The binder covered a patch of a dinitrogenase iron-molybdenum cofactor biosynthesis domain-containing protein where nonpolar side chains from the strands and a neighbouring helix lie beside loops bearing polar and acidic groups. The binder itself was a helical miniprotein of 66 residues.

Target sequence: MAKKIIIPVENQNGLEAKLAGHFGRAPYFAVIEMEENGELVSLKTVANFDEHFGGRGHAHDNILSEKPDIIIVYGMGPRGLASMAEAGVLVLKAQGNTVQEVLAAFRENKLEVIAEGCDHGHHCH

Starting binder sequence: NPPSFWGRVMRRILPNLFRQARKDPSIDERFLRRIARKMKKLVSEEEAKEFEKLFEKLLKKYKKSQ

Here is the predicted structure of the unmutated complex.
Amino acid sequence: MAKKIIIPVENQNGLEAKLAGHFGRAPYFAVIEMEENGELVSLKTVANFDEHFGGRGHAHDNILSEKPDIIIVYGMGPRGLASMAEAGVLVLKAQGNTVQEVLAAFRENKLEVIAEGCDHGHHCH
Amino acid sequence: NPPSFWGRVMRRILPNLFRQARKDPSIDERFLRRIARKMKKLVSEEEAKEFEKLFEKLLKKYKKSQ
């Protein structure tokens, strides 16, 4: 069965889209389905309504409604990381500048977990 | 049996997670177990059994180093 990967991006350029620097403020998200053999099945791009239309903190809810297995980002804030952990979503550190490059690094097993599951100065529960 | 693509990815990521946990005290056993449960769901039931053996081995080493 295919797995779903979400990557925050700056534009709608598919595999050539540049990754956004921050998950919650990304203008778009690439939603990727990848087969168990690692082949790309589909790629679609969805707008981040919070960024485009001034919504309040709904980017995580909108992305979780896509039911991702994996999110690949340069970074994510501690609230976002807590939300993804609660939803059982694996968050990986991006390597590369474009969706295509990041997926290549993922297929080569080069990506690490973003493992800040709780802020030391806050409750972890 | 040769490992699947998803099995290879998860088996490579798991030791890296424990390496990160040694450097970052905010990553505790509860977090490690939560992430491992997600990783197990991304592989077949057969590979999940081997993944669990690896997880427990790494966890024992991690707890000894605490």

At the start, the binder's first helix ran from target M34 and F106 past L92 to V113. The loop after it lay near target A115 and E116, and the second helix returned across target G88, V89 and L90 to I70. All structures and binding effects described here were predicted by computation, and none was measured in an experiment.

The first candidate carried L42A, which made the modelled interaction weaker. In the binder's second helix, L42 had rested against target K3, D69 and I70, whereas the alanine version could not be placed reliably. A lone methyl group was probably too short to cover that surface, and leucine stayed.

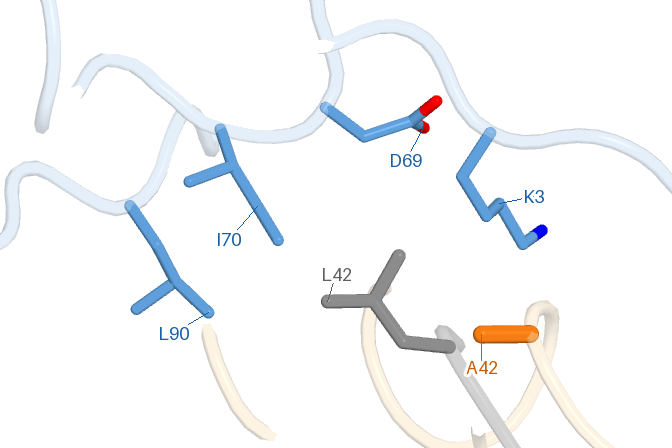
The L42A swap is shown with the old side chain in gray, the new one in orange, and target K3, D69, I70 and L90 in blue. These views use one predicted model apiece and draw its polar contacts as dashes; the text follows the consensus of the predictions, so the two can differ.

F31Y, earlier in the same helix, left the modelled interaction about the same. Phenylalanine had lain against target A115, while tyrosine, with its added hydroxyl, met E116 and G117 instead. One contact with this target loop seemed to have been traded for another of similar value, so the swap was not kept.

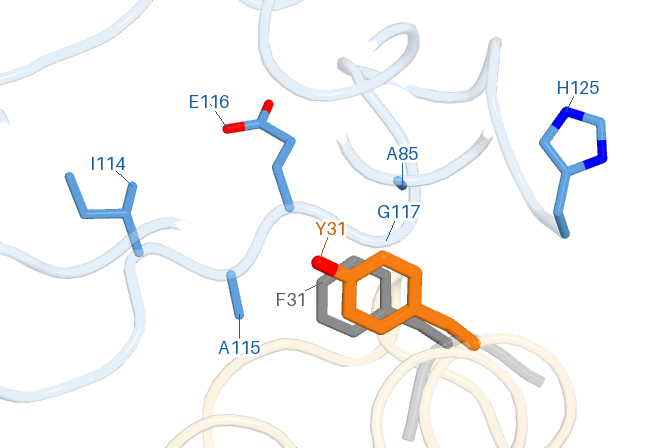
Binder F31Y is shown with target A85, I114, A115, E116, G117 and H125.

With R8H in the first helix, the modelled interaction was essentially unchanged. Both arginine and histidine only grazed target N109, which suggested that neither length nor charge counted for much at this peripheral position. The binder retained R8.

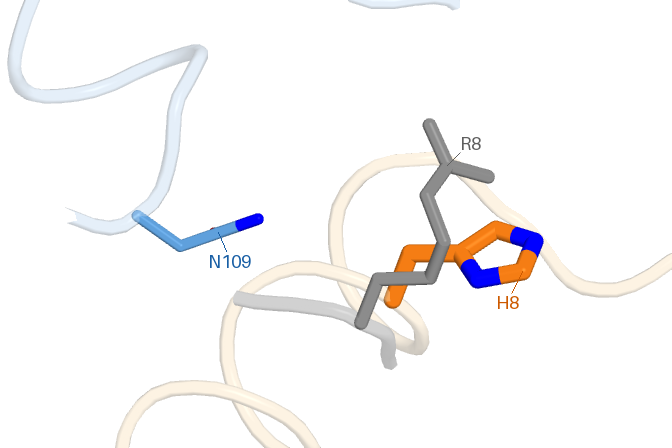
Binder R8H appears beside target N109.

The next candidate, L17G, weakened the modelled interaction. Leucine in the first helix had made a nonpolar contact with target V113, and no dependable arrangement emerged for glycine. Removing the side chain could have cost both that contact and some helix stability, because glycine makes a backbone more flexible. The swap was discarded.

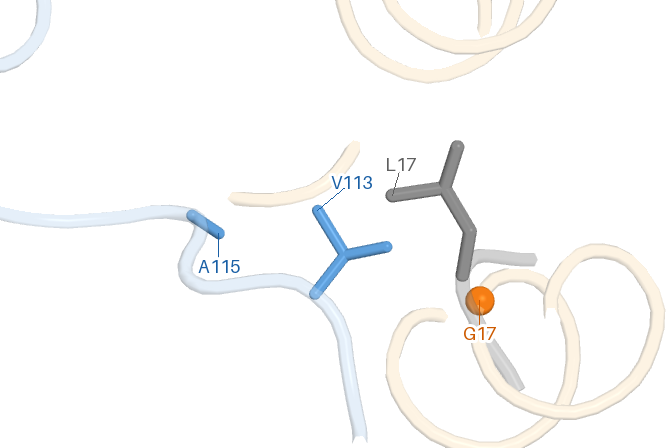
Binder L17G is drawn with target V113 and A115.

L42H gave a weaker modelled interaction than the starting design and was set aside. The prediction left it uncertain how histidine would sit where leucine had met target K3, D69 and I70. Taken with the alanine result, this suggested that the position needed nonpolar bulk, which a polar ring supplied poorly.

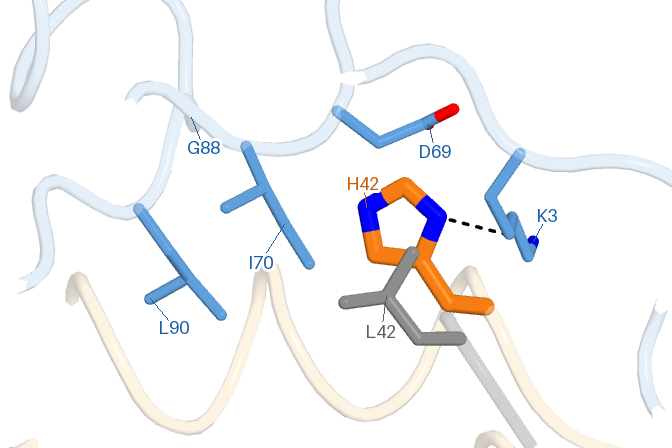
Target K3, D69, I70, G88 and L90 accompany binder L42H.

When W6Q was introduced in the first helix, the modelled interaction became much weaker. Tryptophan had nestled among target K3, M34, E36, I70 and F106 and formed a hydrogen bond to the backbone of E35. Glutamine had no reliable placement. It can form hydrogen bonds too, but its polar amide was probably a poor substitute for a broad nonpolar surface, and W6 remained.

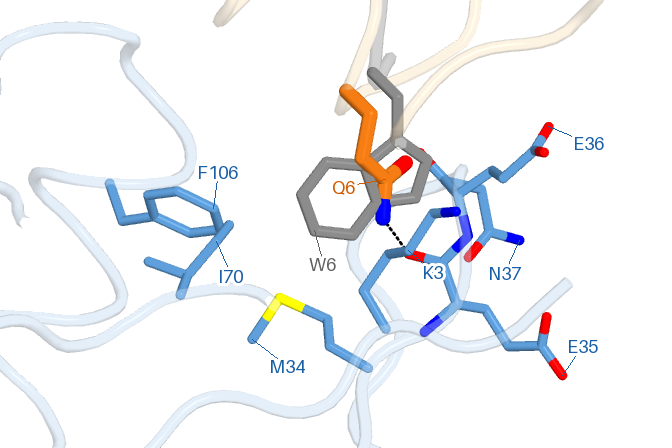
Binder W6Q is shown among target K3, M34, E35, E36, N37, I70 and F106.

One helical turn along, V9R strengthened the modelled interaction. Valine had touched only target F106. Arginine preserved that contact, extended to N109, and formed hydrogen bonds with N109 and the backbone of target R107. Elsewhere, binder I13 gained contact with target V113, and binder N16 formed a hydrogen bond to target E112. The longer side chain seemed to suit a site where an aromatic ring adjoins a polar loop. This candidate became the best design so far.

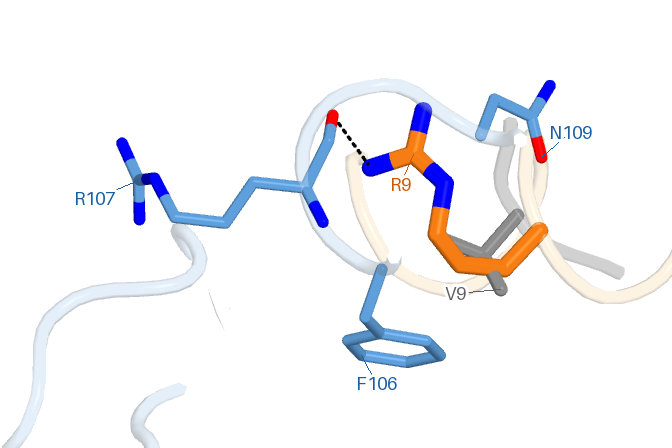
Binder V9R appears with target F106, R107 and N109.

Adding I13L to that design made the modelled interaction stronger again. Isoleucine in the first helix had contacted target L92 and V113, and leucine reached E112 as well. The two side chains are equal in size and similarly nonpolar, but leucine branches farther from the backbone, so a better match of shape was the likely cause. The swap was carried forward with V9R.

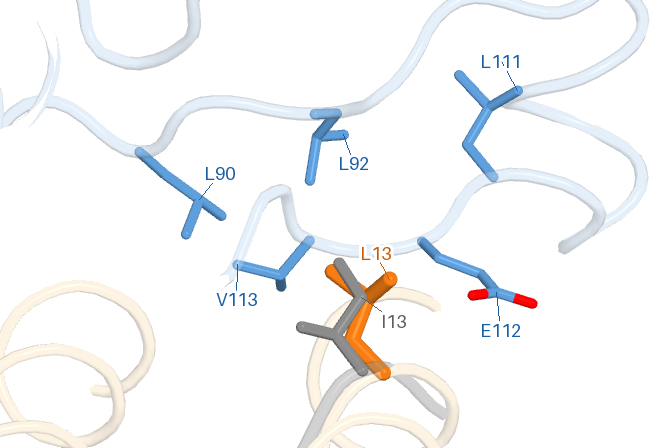
Binder I13L is drawn against target L90, L92, L111, E112 and V113.

In the second helix, K38I produced a stronger modelled interaction. Lysine had lain along target A85, G88 and V89, with a hydrogen bond to the V89 backbone. Isoleucine gave up that bond but kept those neighbours and added target L90, while binder R9 lost its bond to the backbone of target R107. The extra nonpolar contact apparently outweighed both losses. The best design so far now carried V9R/I13L/K38I.

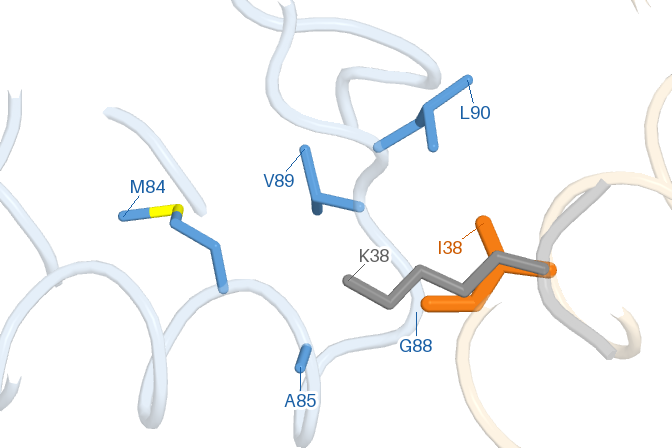
Binder K38I is shown beside target M84, A85, G88, V89 and L90.

The candidate with L13H had a far weaker modelled interaction. In the best design so far, leucine contacted target L92 and E112. Histidine met only V113, and binder L17 lost its own contact with that target residue. A flat, polar ring probably fitted poorly beside target L92 and disturbed the next turn of the binder helix. Leucine was retained.

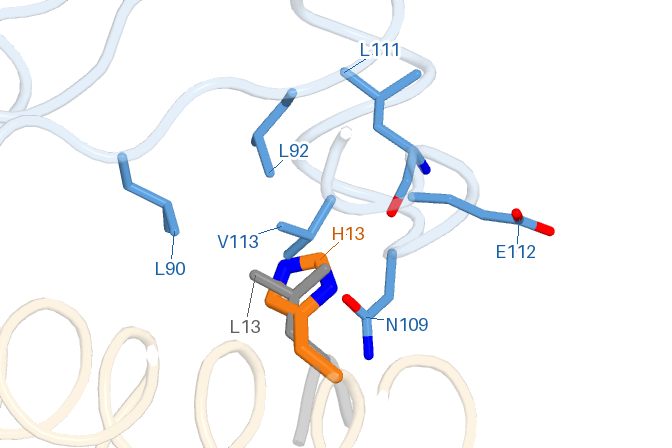
Binder L13H appears with target L90, L92, N109, L111, E112 and V113.

W6M made no appreciable difference to the modelled interaction. Methionine still touched target K3, I70 and F106, although tryptophan's contacts with M34 and E36 and its bond to the E35 backbone disappeared. Binder L42 also lost contact with target K3. Set against the earlier glutamine result, this implied that nonpolar contact around target I70 and F106 mattered more than the ring or its hydrogen bond. With nothing gained, W6 stayed.

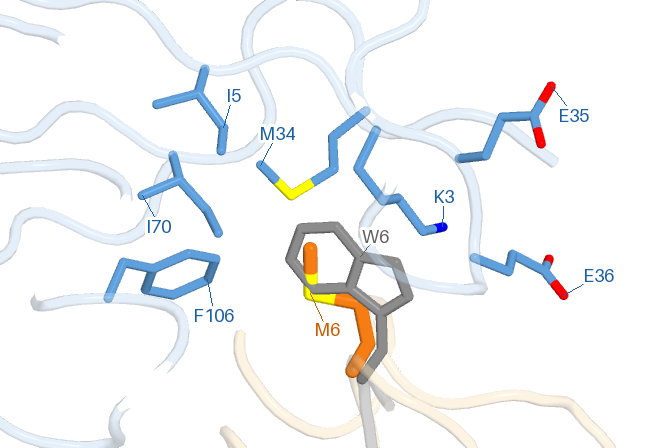
Target K3, I5, M34, E35, E36, I70 and F106 are drawn around binder W6M.

After R9M, the modelled interaction held about level. Methionine lay against target F106 and N109 as arginine had, but without the hydrogen bond to N109. Arginine's earlier advantage over valine may therefore have owed more to reach than to charge or hydrogen bonding. The best design so far kept R9.

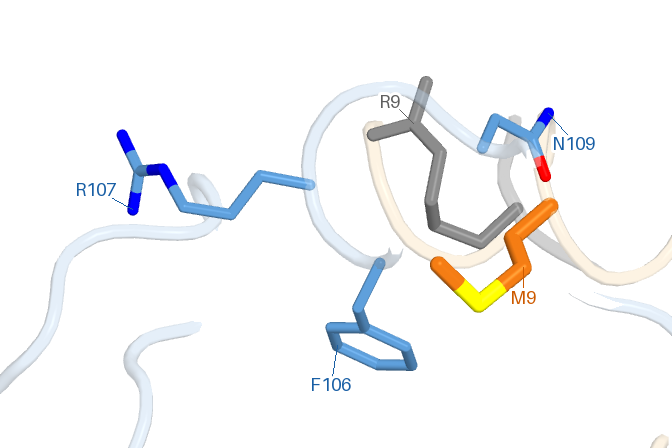
Binder R9M is shown near target F106, R107 and N109.

L13I restored the starting residue at that position, and the modelled interaction got weaker. Isoleucine maintained the contact with target L92 but lost the one with E112. This agreed with the earlier comparison and supported the inference that the position of the branch mattered here. The reversal was dropped.

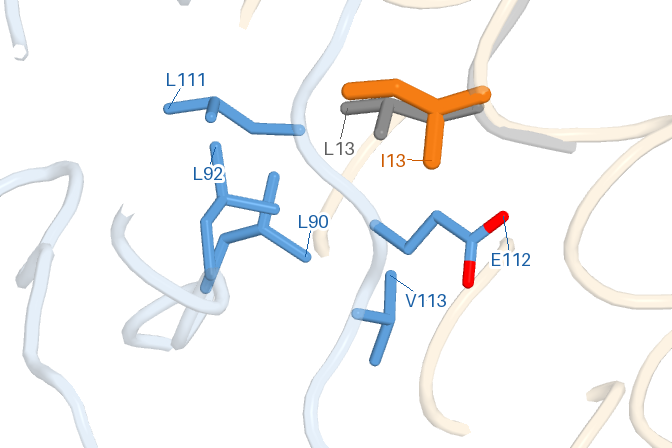
Binder L13I appears alongside target L90, L92, L111, E112 and V113.

Trimming a second-helix side chain with R34A left the modelled interaction much as before. Arginine had touched target A85 and formed a hydrogen bond to its backbone, whereas alanine made no lasting contact. Binder R12 meanwhile gained a bond to the backbone of target N109. Either that compensated or the contact with A85 had been worth little. The swap was not adopted.

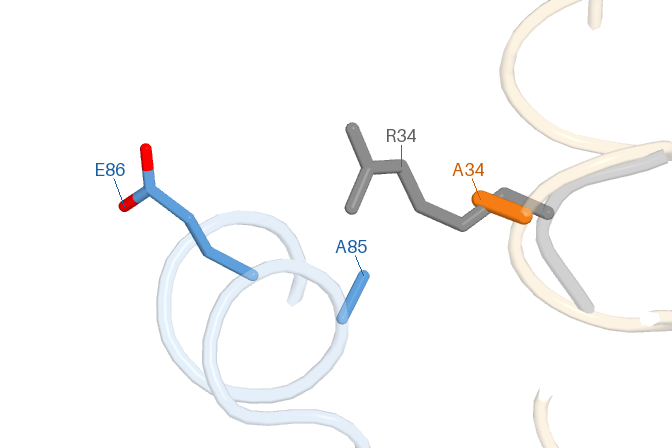
Binder R34A is drawn with target A85 and E86.

The F31W candidate matched the best design so far in its modelled interaction, roughly speaking. In place of phenylalanine's packing against target A115, tryptophan formed a hydrogen bond to that residue's backbone and touched target A85 and H120. Binder S26 also met target H120. The contacts did not explain why these additions brought no benefit, and F31 stayed.

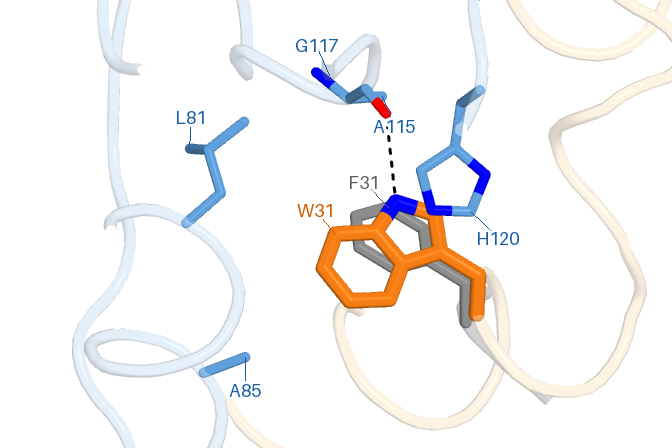
Binder F31W is shown with target L81, A85, A115, G117 and H120.

D24N, in the loop between the binder's first two helices, made the modelled interaction stronger. Aspartate had only brushed target A115 and E116, placing its negative charge near that of the glutamate. Asparagine, similar in size but neutral, formed a hydrogen bond to E116. Relief of repulsion and the new bond could both have helped, even though binder L42 lost a contact with target L90. The swap joined those already carried forward.

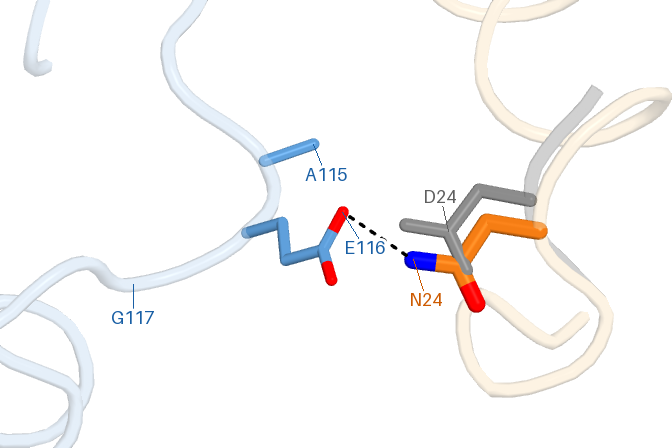
Binder D24N appears next to target A115, E116 and G117.

In the third helix, K57R had no clear effect on the modelled interaction. Neither lysine nor arginine made sustained contact with the target, so exchanging one positive side chain for another offered little to the interface. K57 was kept.

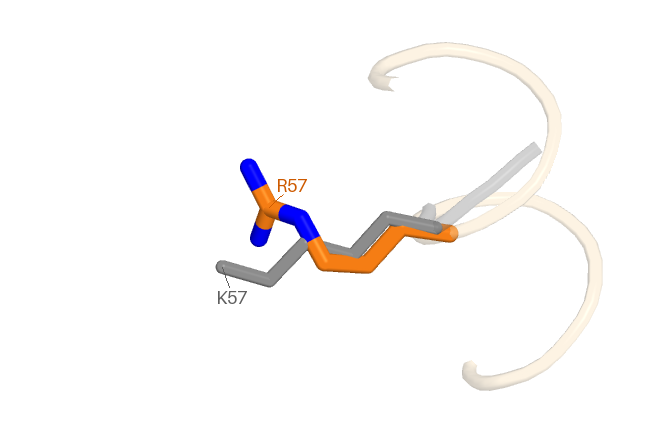
Binder K57R is shown with no target residue close enough to be drawn.

Reversing a charge with R34E left the modelled interaction about where it had been. Arginine had rested on target A85, while glutamate only skimmed A85 and E86. Together with the alanine result, this suggested a tolerant position at the rim of the interface. The binder kept R34.

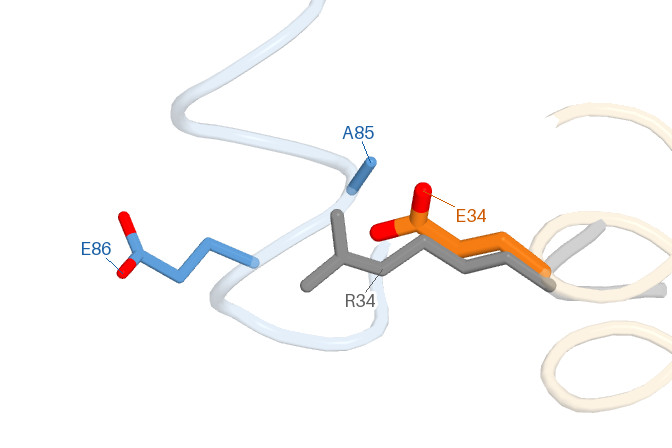
Target A85 and E86 are drawn beside binder R34E.

With Q20R in the first helix, the modelled interaction was about as strong as before. Arginine preserved glutamine's hydrogen bond to the backbone of target V113, added one to the backbone of H125, and formed a salt bridge with E116. However, binder R9 lost its bond to target N109. That loss, or the cost of immobilizing a long side chain and stripping water from charged groups, may have offset the additions. The swap was not carried forward.

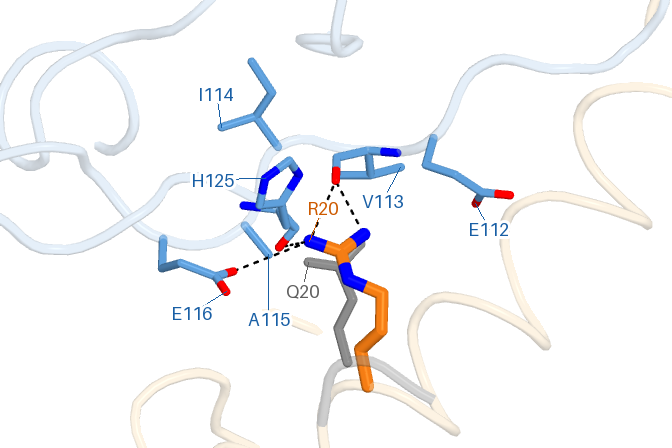
Binder Q20R is shown with target E112, V113, I114, A115, E116 and H125.

The best design overall carried V9R/I13L/D24N/K38I. Its modelled interaction was much stronger than that of the starting design, and its interface was predicted with confidence.

Final binder sequence: NPPSFWGRRMRRLLPNLFRQARKNPSIDERFLRRIARIMKKLVSEEEAKEFEKLFEKLLKKYKKSQ

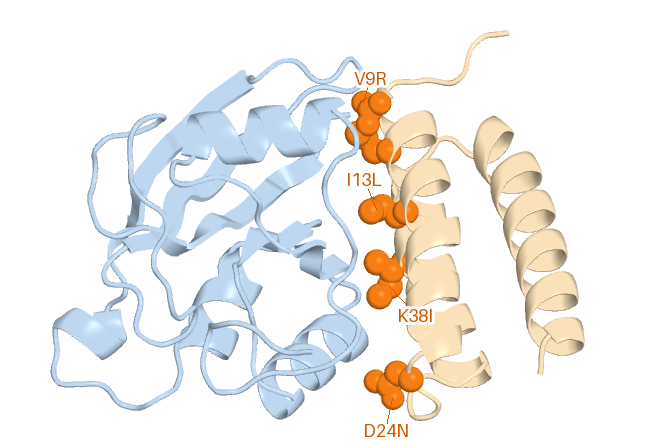
The whole final complex is shown with the target in pale blue, the binder in pale orange, and the side chains of V9R/I13L/D24N/K38I as orange spheres.

For this target, the predictions favored well-fitted nonpolar side chains on the binder's first two helices. Binder position 6 called for a large nonpolar group against target I70 and F106, with tryptophan and methionine both serving. Leucine was preferred at binder position 13 beside target L92 and E112, at 17 against target V113, and at 42 against target K3, D69 and I70. Isoleucine at binder position 38 extended this surface to target L90. Binder F5, M10 and M39 also lay in the interface, but their importance was not tested.

Around that surface, the predictions favored a side chain at binder position 9 long enough to span target F106 and N109, either arginine or methionine, and neutral asparagine at binder position 24 beside target E116. Binder position 31 accepted each aromatic residue tried, and the swaps at 8, 20, 34 and 57 made little difference, even where they added hydrogen bonds. The binder choices to avoid, by these predictions, were glutamine at 6, histidine at 13 or 42, shortened side chains at 17 or 42, valine at 9, isoleucine at 13, lysine at 38, and a negative charge at 24.